# Edits to a nanobody against a DUF961 protein

The target was a DUF961 domain-containing protein from Pseudonocardiaceae.

Target sequence: MRNIPCDLSNYTARVAEVPGVKMGKDDQGREFEVTDRQTGEKKFVASLFLKAKVRGEKGEEVRFTLDADPGEGFEEGMVVELVAPRMSPYSFKNGNGETVSGVSFAAVGLKPVGASF

Starting nanobody, numbered sequentially: EVQLVESGGGLVQPGRSLTLSCAASGFTSDFFTMGWYRQAPGKQRELVAAISDDDIYYADSVKGRFTISRDNAKNSIYLQMNSLRPEDTALYYCALSLIPDIGRLSPDNLYWGQGTQVTVSS

The two are predicted to dock like this:
């Protein structure tokens, strides 16, 4: 399963690293820009510090791939909301028989918290 | 066991086209990254193009000339190579990562095909 919708309403999200262009590395360590398969446009990533609103939980830095340029004006520490967040878990055994697992996180975009109301 | 079977290489004149194919089998994930690498004699291997479910990449040297595509039903990728140049001469390798994110390619998590030779000369 992939792109499983996530309910993050019980978390506060703060910008840990401002949005930037999604970069990959090849097997020689060279960086390259990644684009969306369907649109050909650059993709973006943001690192967010997610902390559960429930007392006593530690926060965690989570990297999100964004579907489009989230715009300007984001700063470290800013409280934000993820637009339509989703996750894609993966798990497989590598050539050494070790299990490699993780989660890819994505969202449509980011918006600042603090709209009227 | 993961297996990658490449085909479509050959000898062609400059300005001509070739299509490379790679079929992958032996894994159960529906989400993966595949790509084409090439290595010319005396040069380091370079990533030419990669495609995942959501992302795509092309090396600057091939943008506008090469197109990667994917057939999910067959677990296959293709590389359409147009306007071939002598500098495109290389051994072309198909690669597979079971991590479904181009941004996380790692040599330790790649499966490799045997390679198919492309030679562009007059």
């Amino acid at each position: 399963m992939r792109n499983i919708p996530c309910d993050l309403s019980n978390y506060t999200a703060r910008v840990a690293e401002v949005p930037g262009v999604k970069m990959g590395k090849d097997d020689q360590g060279r960086e390259f820009e990644v684009t969306d398969r369907q649109t050909g446009e650059k993709k973006f990533v943001a690192s967010l510090f997610l902390k559960a609103k429930v007392r006593g939980e530690k926060g965690e830095e989570v990297r999100f791939t964004l579907d489009a340029d989230p715009g300007e004006g984001f700063e470290e520490g800013m409280v934000v909301e993820l637009v339509a967040p989703r996750m894609s878990p993966y798990s497989f055994k590598n050539g050494n028989g070790e299990t490699v697992s993780g989660v890819s996180f994505a969202a449509v975009g980011l918006k600042p918290v603090g709209a009227s109301f | 066991e993961v297996q990658l079977v490449e085909s479509g290489g050959g000898l062609v004149q400059p300005g001509r086209s070739l299509t490379l194919s790679c079929a992958a089998s032996g894994f159960t994930s529906d989400f993966f990254t595949m790509g084409w690498y090439r290595q010319a004699p005396g040069k380091q291997r370079e990533l030419v193009a990669a495609i995942s479910d959501d992302d795509i990449y092309y090396a600057d040297s091939v943008k506008g000339r090469f197109t990667i595509s994917r057939d999910n039903a067959k677990n296959s990728i293709y590389l359409q190579m147009n306007s071939l140049r002598p500098e495109d001469t290389a051994l072309y390798y198909c690669a597979l990562s079971l991590i479904p994110d181009i941004g996380r390619l790692s040599p330790d998590n790649l499966y490799w095909g045997q390679g198919t030779q492309v030679t562009v000369s007059s």

All structures and binding effects described here were computed, not measured.

1. The first edit, D101Q, replaced a CDR3 aspartate that formed a salt bridge with target K22. Predicted binding was improved, and the edit was carried forward. Q101 only grazed target S104, while binder Y37 and W112 gained contacts with target D27, and binder L105 with target D26. The benefit may have come from these indirect changes.

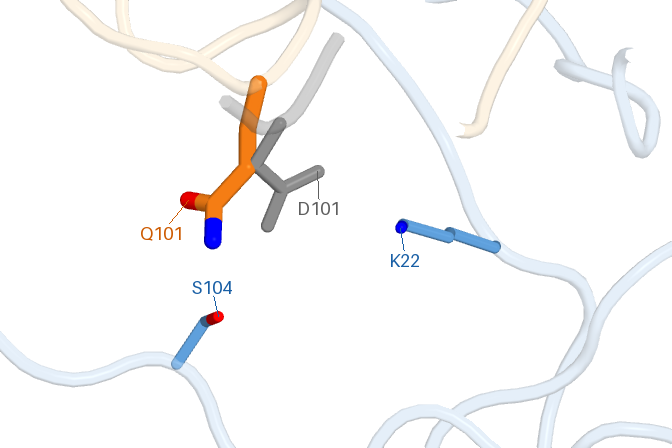
D101Q beside target K22 and S104, with the old side chain gray, the new one orange and target residues blue. Throughout, dashed lines are the polar contacts of just the one model drawn; the text counts only contacts that most of the models share.

2. F31V and G103T changed a CDR1 ring resting against target R2 and a CDR3 glycine near target G24 and K25. The predicted effect was strongly negative. The mutant could not be placed reliably on the target, so neither edit could be singled out.

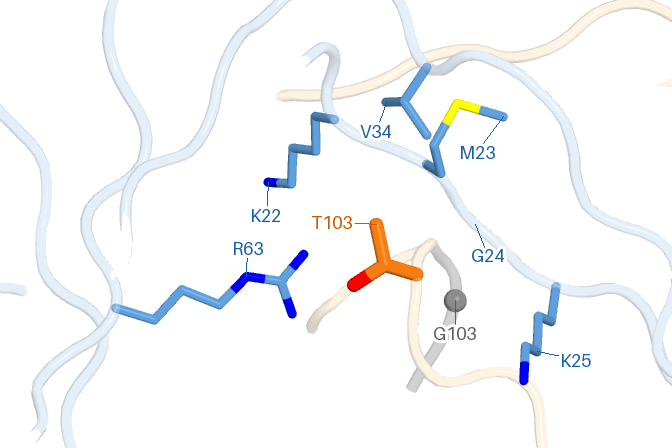
G103T among target K22, G24, K25 and R63.

3. S29F altered a CDR1 serine that brushed target S91 and F92, and L98P a CDR3 leucine lying against that same F92. The pair was predicted to be highly deleterious. No dependable binding geometry emerged to explain why.

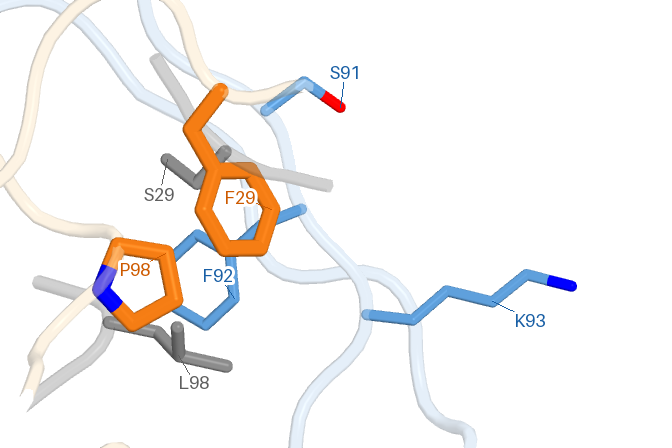
L98P and S29F near target S91, F92 and K93.

4. I102L moved a methyl branch on the CDR3 side chain touching target F32 and V34. Predicted binding was greatly reduced. L102 kept both partners, and binder P107 regained a contact with target D27, so the contacts did not explain the loss.

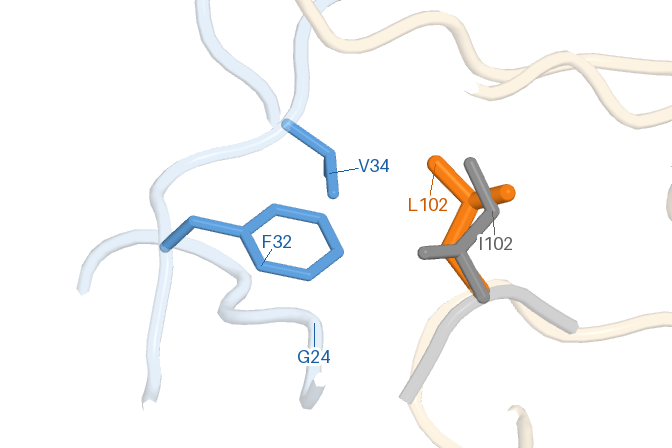
I102L with target G24, F32 and V34.

5. S52D and Y57P both fell in CDR2, where S52 made a backbone hydrogen bond to target R37 and Y57 lay against target F32. Their predicted effect was strongly negative. The modelled complex was uncertain. Proline may have distorted the backbone next to binder I56, which had paired with target T35, but its effect was not isolated.

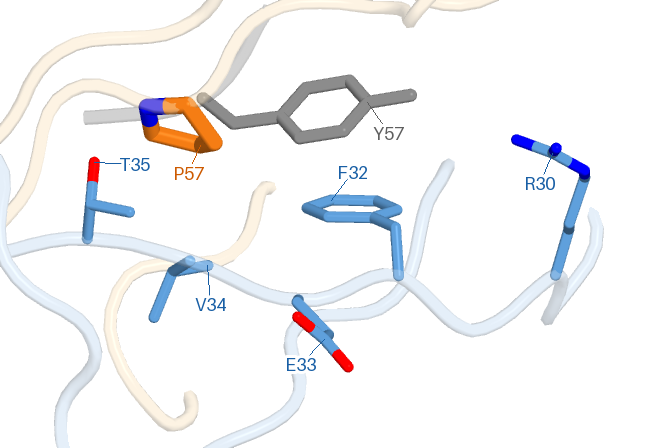
Y57P, superimposed on the earlier design's pose, near target F32, V34 and T35.

6. F31N and L98P replaced the binder side chains resting on target R2 and F92, respectively. The combination was predicted to be beneficial and joined D101Q in the best design so far. N31 made little contact, while P98 touched target F92 and V100. Binder V2 now reached target F92 and N94, and binder G26 formed a backbone hydrogen bond with target G95. Proline may have shaped CDR3 to suit this patch, although either edit could have contributed.

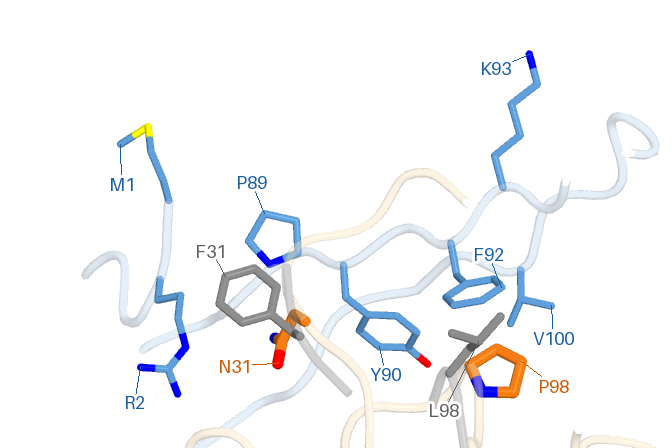
L98P and F31N with target R2, Y90, F92 and V100.

7. I102L was applied to the updated design, in which I102 still contacted target F32 and V34. Predicted binding was sharply reduced. Leucine retained both contacts, but binder V2 and G26 lost theirs around target F92–G95, suggesting that a small change in shape had shifted the whole binder.

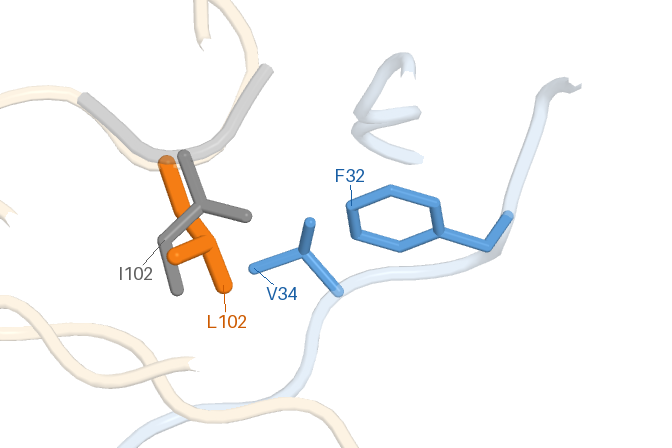
I102L against target F32 and V34.

8. P100L and I102P changed the CDR3 proline lying on target Y90 and the isoleucine touching target F32 and V34. This mutant was predicted to be highly deleterious. It had no well-defined position on the target, possibly because relocating a proline reshaped the loop.

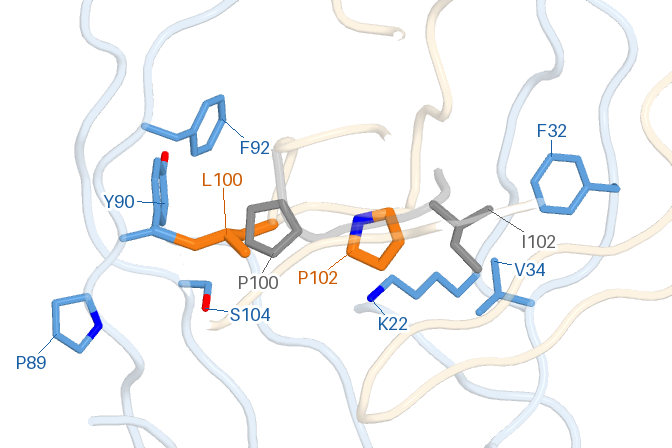
I102P and P100L near target F32, V34 and Y90.

9. Q101A removed the binder amide that by now hydrogen-bonded to target S104. The predicted effect was large and negative. No reliable complex was obtained, but the result suggested that this position needed a polar side chain.

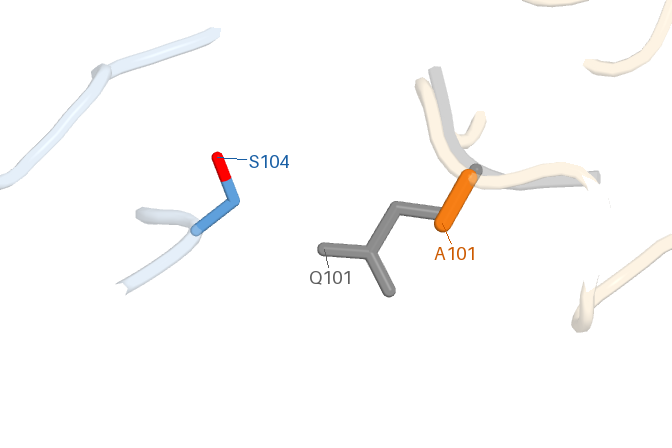
Q101A beside target S104.

10. S29F and P98F introduced rings where S29 bonded to the backbone of target S91, P98 touched target V100, and both contacted target F92. Predicted binding was greatly reduced. Both rings reached F92, but the hydrogen bond and V100 contact disappeared, as did the contacts of binder V2 and G26. Extra bulk may have pushed this edge of the interface apart.

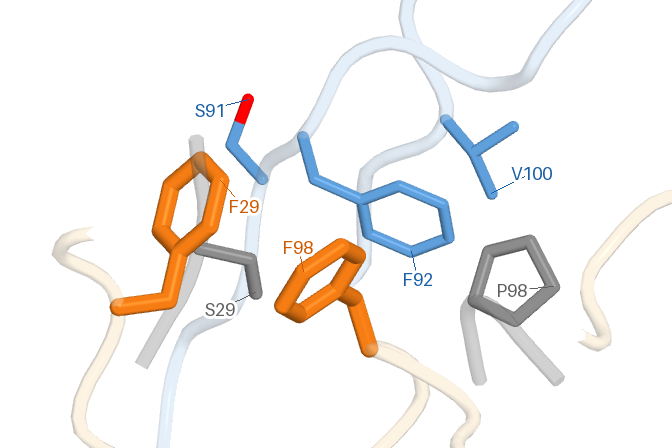
S29F and P98F around target S91, F92 and V100.

11. Y57R put a flexible, charged side chain in place of the CDR2 ring on target F32. The edit was predicted to be strongly deleterious. R57 still touched that residue, but binder L47 no longer did, and binder R45 lost its salt bridge with target D27. Arginine probably suited this hydrophobic patch poorly.

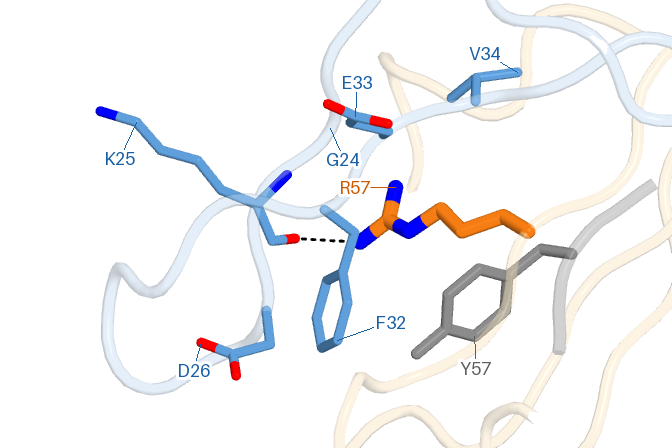
Y57R near target D26, F32 and V34.

12. F27I and Y57I replaced a CDR1 ring on target F92 and the CDR2 ring on target F32. Predicted binding was reduced. I27 kept its partner, whereas I57 moved to target V34. Binder G26 and T28 lost their backbone bonds to target G95 and K93, which may have outweighed new contacts made by binder N31 and R45.

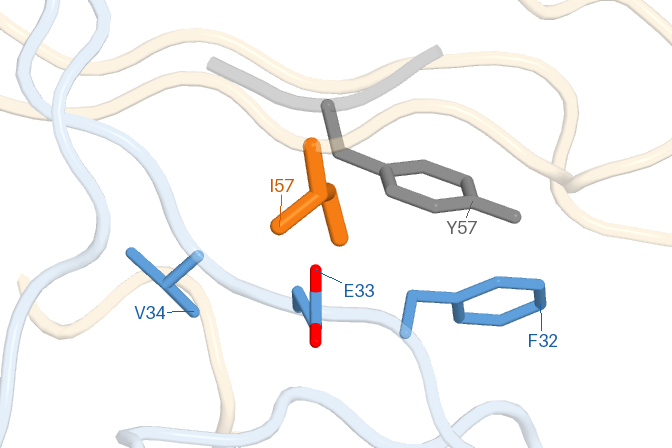
Y57I with target F32, E33 and V34.

13. Q101D and I102L altered the glutamine bonded to target S104 and the isoleucine against target F32 and V34. The predicted effect was positive, and both edits were kept. The restored D101 formed salt bridges with target K22 and R63, L102 touched target V34, and binder Y37 recovered its hydrogen bond to the backbone of target D27. Since I102L alone had been deleterious in this background, aspartate appeared to make the difference, probably through charge pairing. In the starting design it had not bridged to R63, which might explain why it was dispensable there.

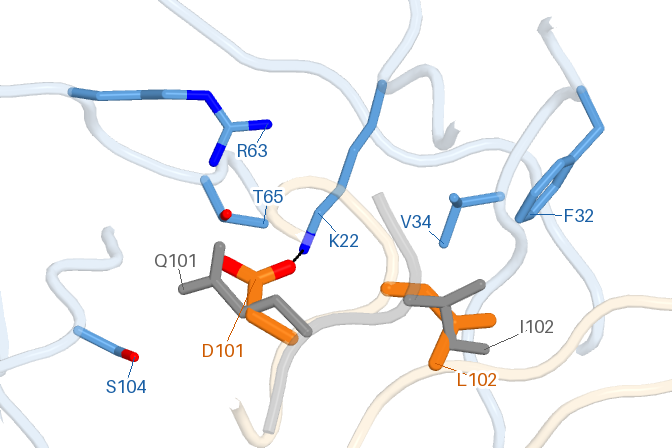
I102L and Q101D with target K22, F32, V34 and R63.

14. S52D and G103I changed binder residues that made backbone hydrogen bonds to target R37 and R63, respectively. Relative to the best design so far, predicted binding was reduced. D52 kept its bond, although neighboring D53 lost its own to R37. I103 exchanged the R63 bond for contact with target K22 and G24. The added packing apparently did not offset the lost hydrogen bonds.

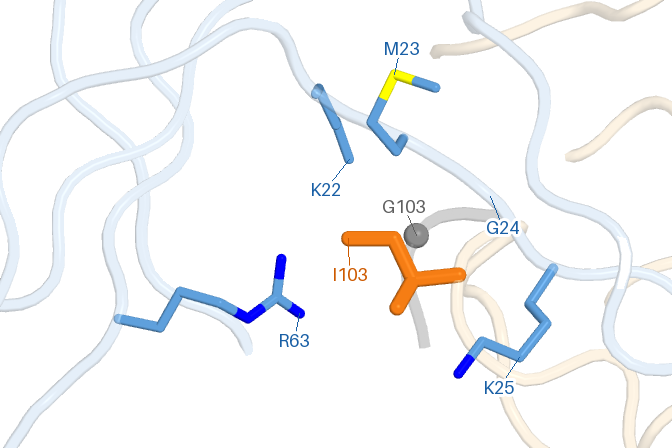
G103I among target K22, G24 and R63.

15. P100G removed the CDR3 proline ring resting on target Y90. This was predicted to be highly deleterious. G100 had no consistent partner, and binder V2 and G26 lost their contacts. Proline likely supplied both a nonpolar surface and loop rigidity.

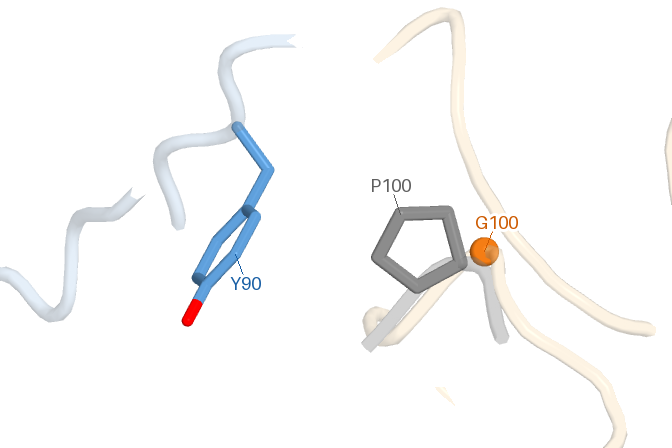
P100G beside target Y90.

16. S29L and N31S changed the CDR1 serine engaging target S91 and F92 and an asparagine at the fringe of the interface. Predicted binding was strongly reduced. L29 touched F92 but could not supply the hydrogen bond to S91, S31 merely skimmed target R2, and binder V2 and G26 disengaged. This was consistent with a preference for serine at position 29, although that position was never edited alone.

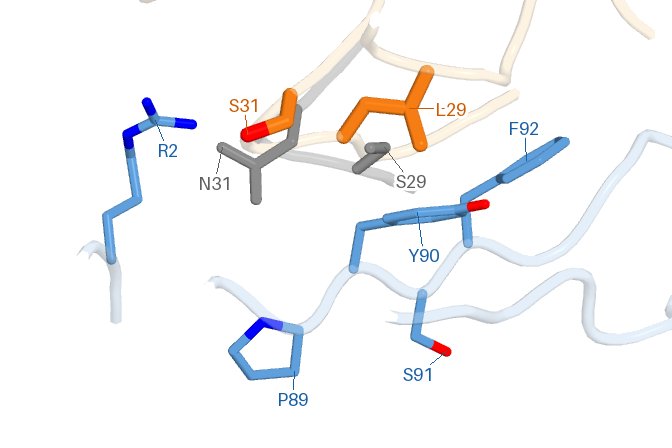
S29L and N31S near target R2, S91 and F92.

17. Y57I, on its own, replaced the tyrosine lying against target F32. Predicted binding was essentially unchanged, and the edit was not kept. I57 contacted target F32 and V34, suggesting that hydrophobic packing could stand in for the ring. Binder E46 gained a salt bridge with target R30, while binder Y37 left target D27. The result also pointed to F27I as the likelier liability in mutant 12, though the backgrounds differed.

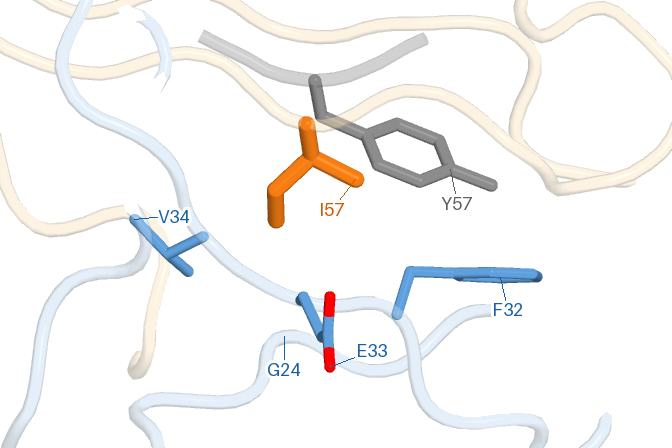
Y57I near target G24, F32 and V34.

18. S29R and D54Y replaced the serine bonded to target S91 and a CDR2 aspartate paired with target R2. The predicted effect was strongly negative. R29 lay against target S91 and F92 without the hydrogen bond. Y54 kept its backbone bond to target R37 and bonded to target N3, but lost the R2 salt bridge and a bond to target K43. Either edit's polar losses could have been responsible.

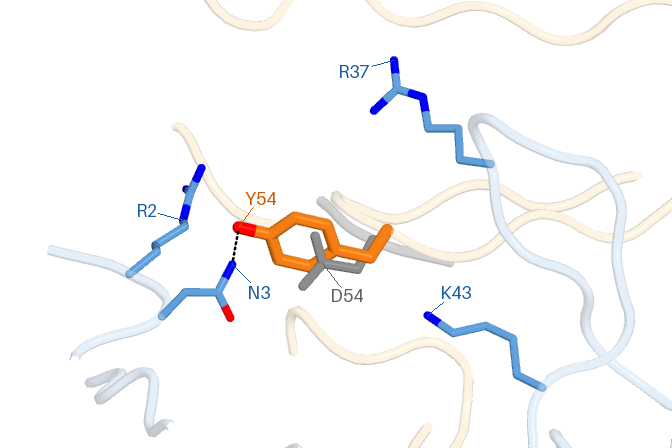
D54Y with target R2, N3, R37 and K43.

The best design overall was mutant 13, whose predicted binding was greatly improved over the start and whose interface was modelled with confidence. It carried F31N, L98P and I102L, with position 101 returned to aspartate.

Final sequence: EVQLVESGGGLVQPGRSLTLSCAASGFTSDNFTMGWYRQAPGKQRELVAAISDDDIYYADSVKGRFTISRDNAKNSIYLQMNSLRPEDTALYYCALSPIPDLGRLSPDNLYWGQGTQVTVSS

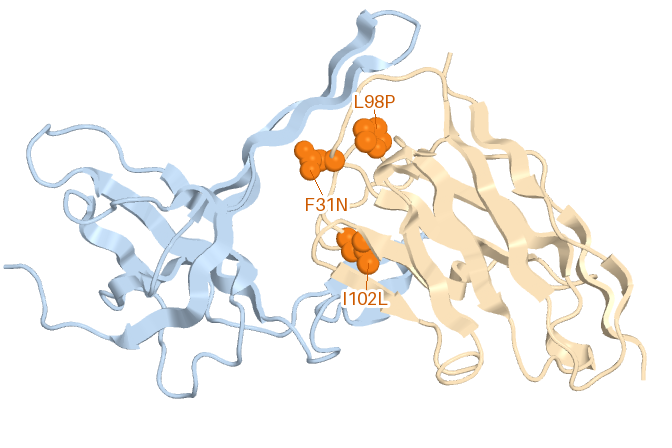
The final complex, with the target pale blue, the binder pale orange and side chains that differ from the start as orange spheres.

The predictions favored a binder that surrounded target F92 with nonpolar side chains, including V2, F27 and P98, while a small, polar S29 and the CDR1 backbone hydrogen-bonded along target S91–G95. They favored proline at binder position 100 against target Y90, and tyrosine or isoleucine at 57 against the target F32/V34 patch. The target's basic residues were matched by aspartates: D53 and D54 for R2, D55 for K22 and K43, and D101 for K22 and R63. Framework Y37 and R45 held target D27. Binder positions 101 and 102 were best chosen together, since L102 was favored beside aspartate but not glutamine.

The predictions argued against glycine at binder position 100, alanine at 101 and arginine at 57. With less certainty, because the edits came in pairs, they also disfavored bulky residues at 29, branched residues at 103, aspartate at 52 and loss of the charge at 54.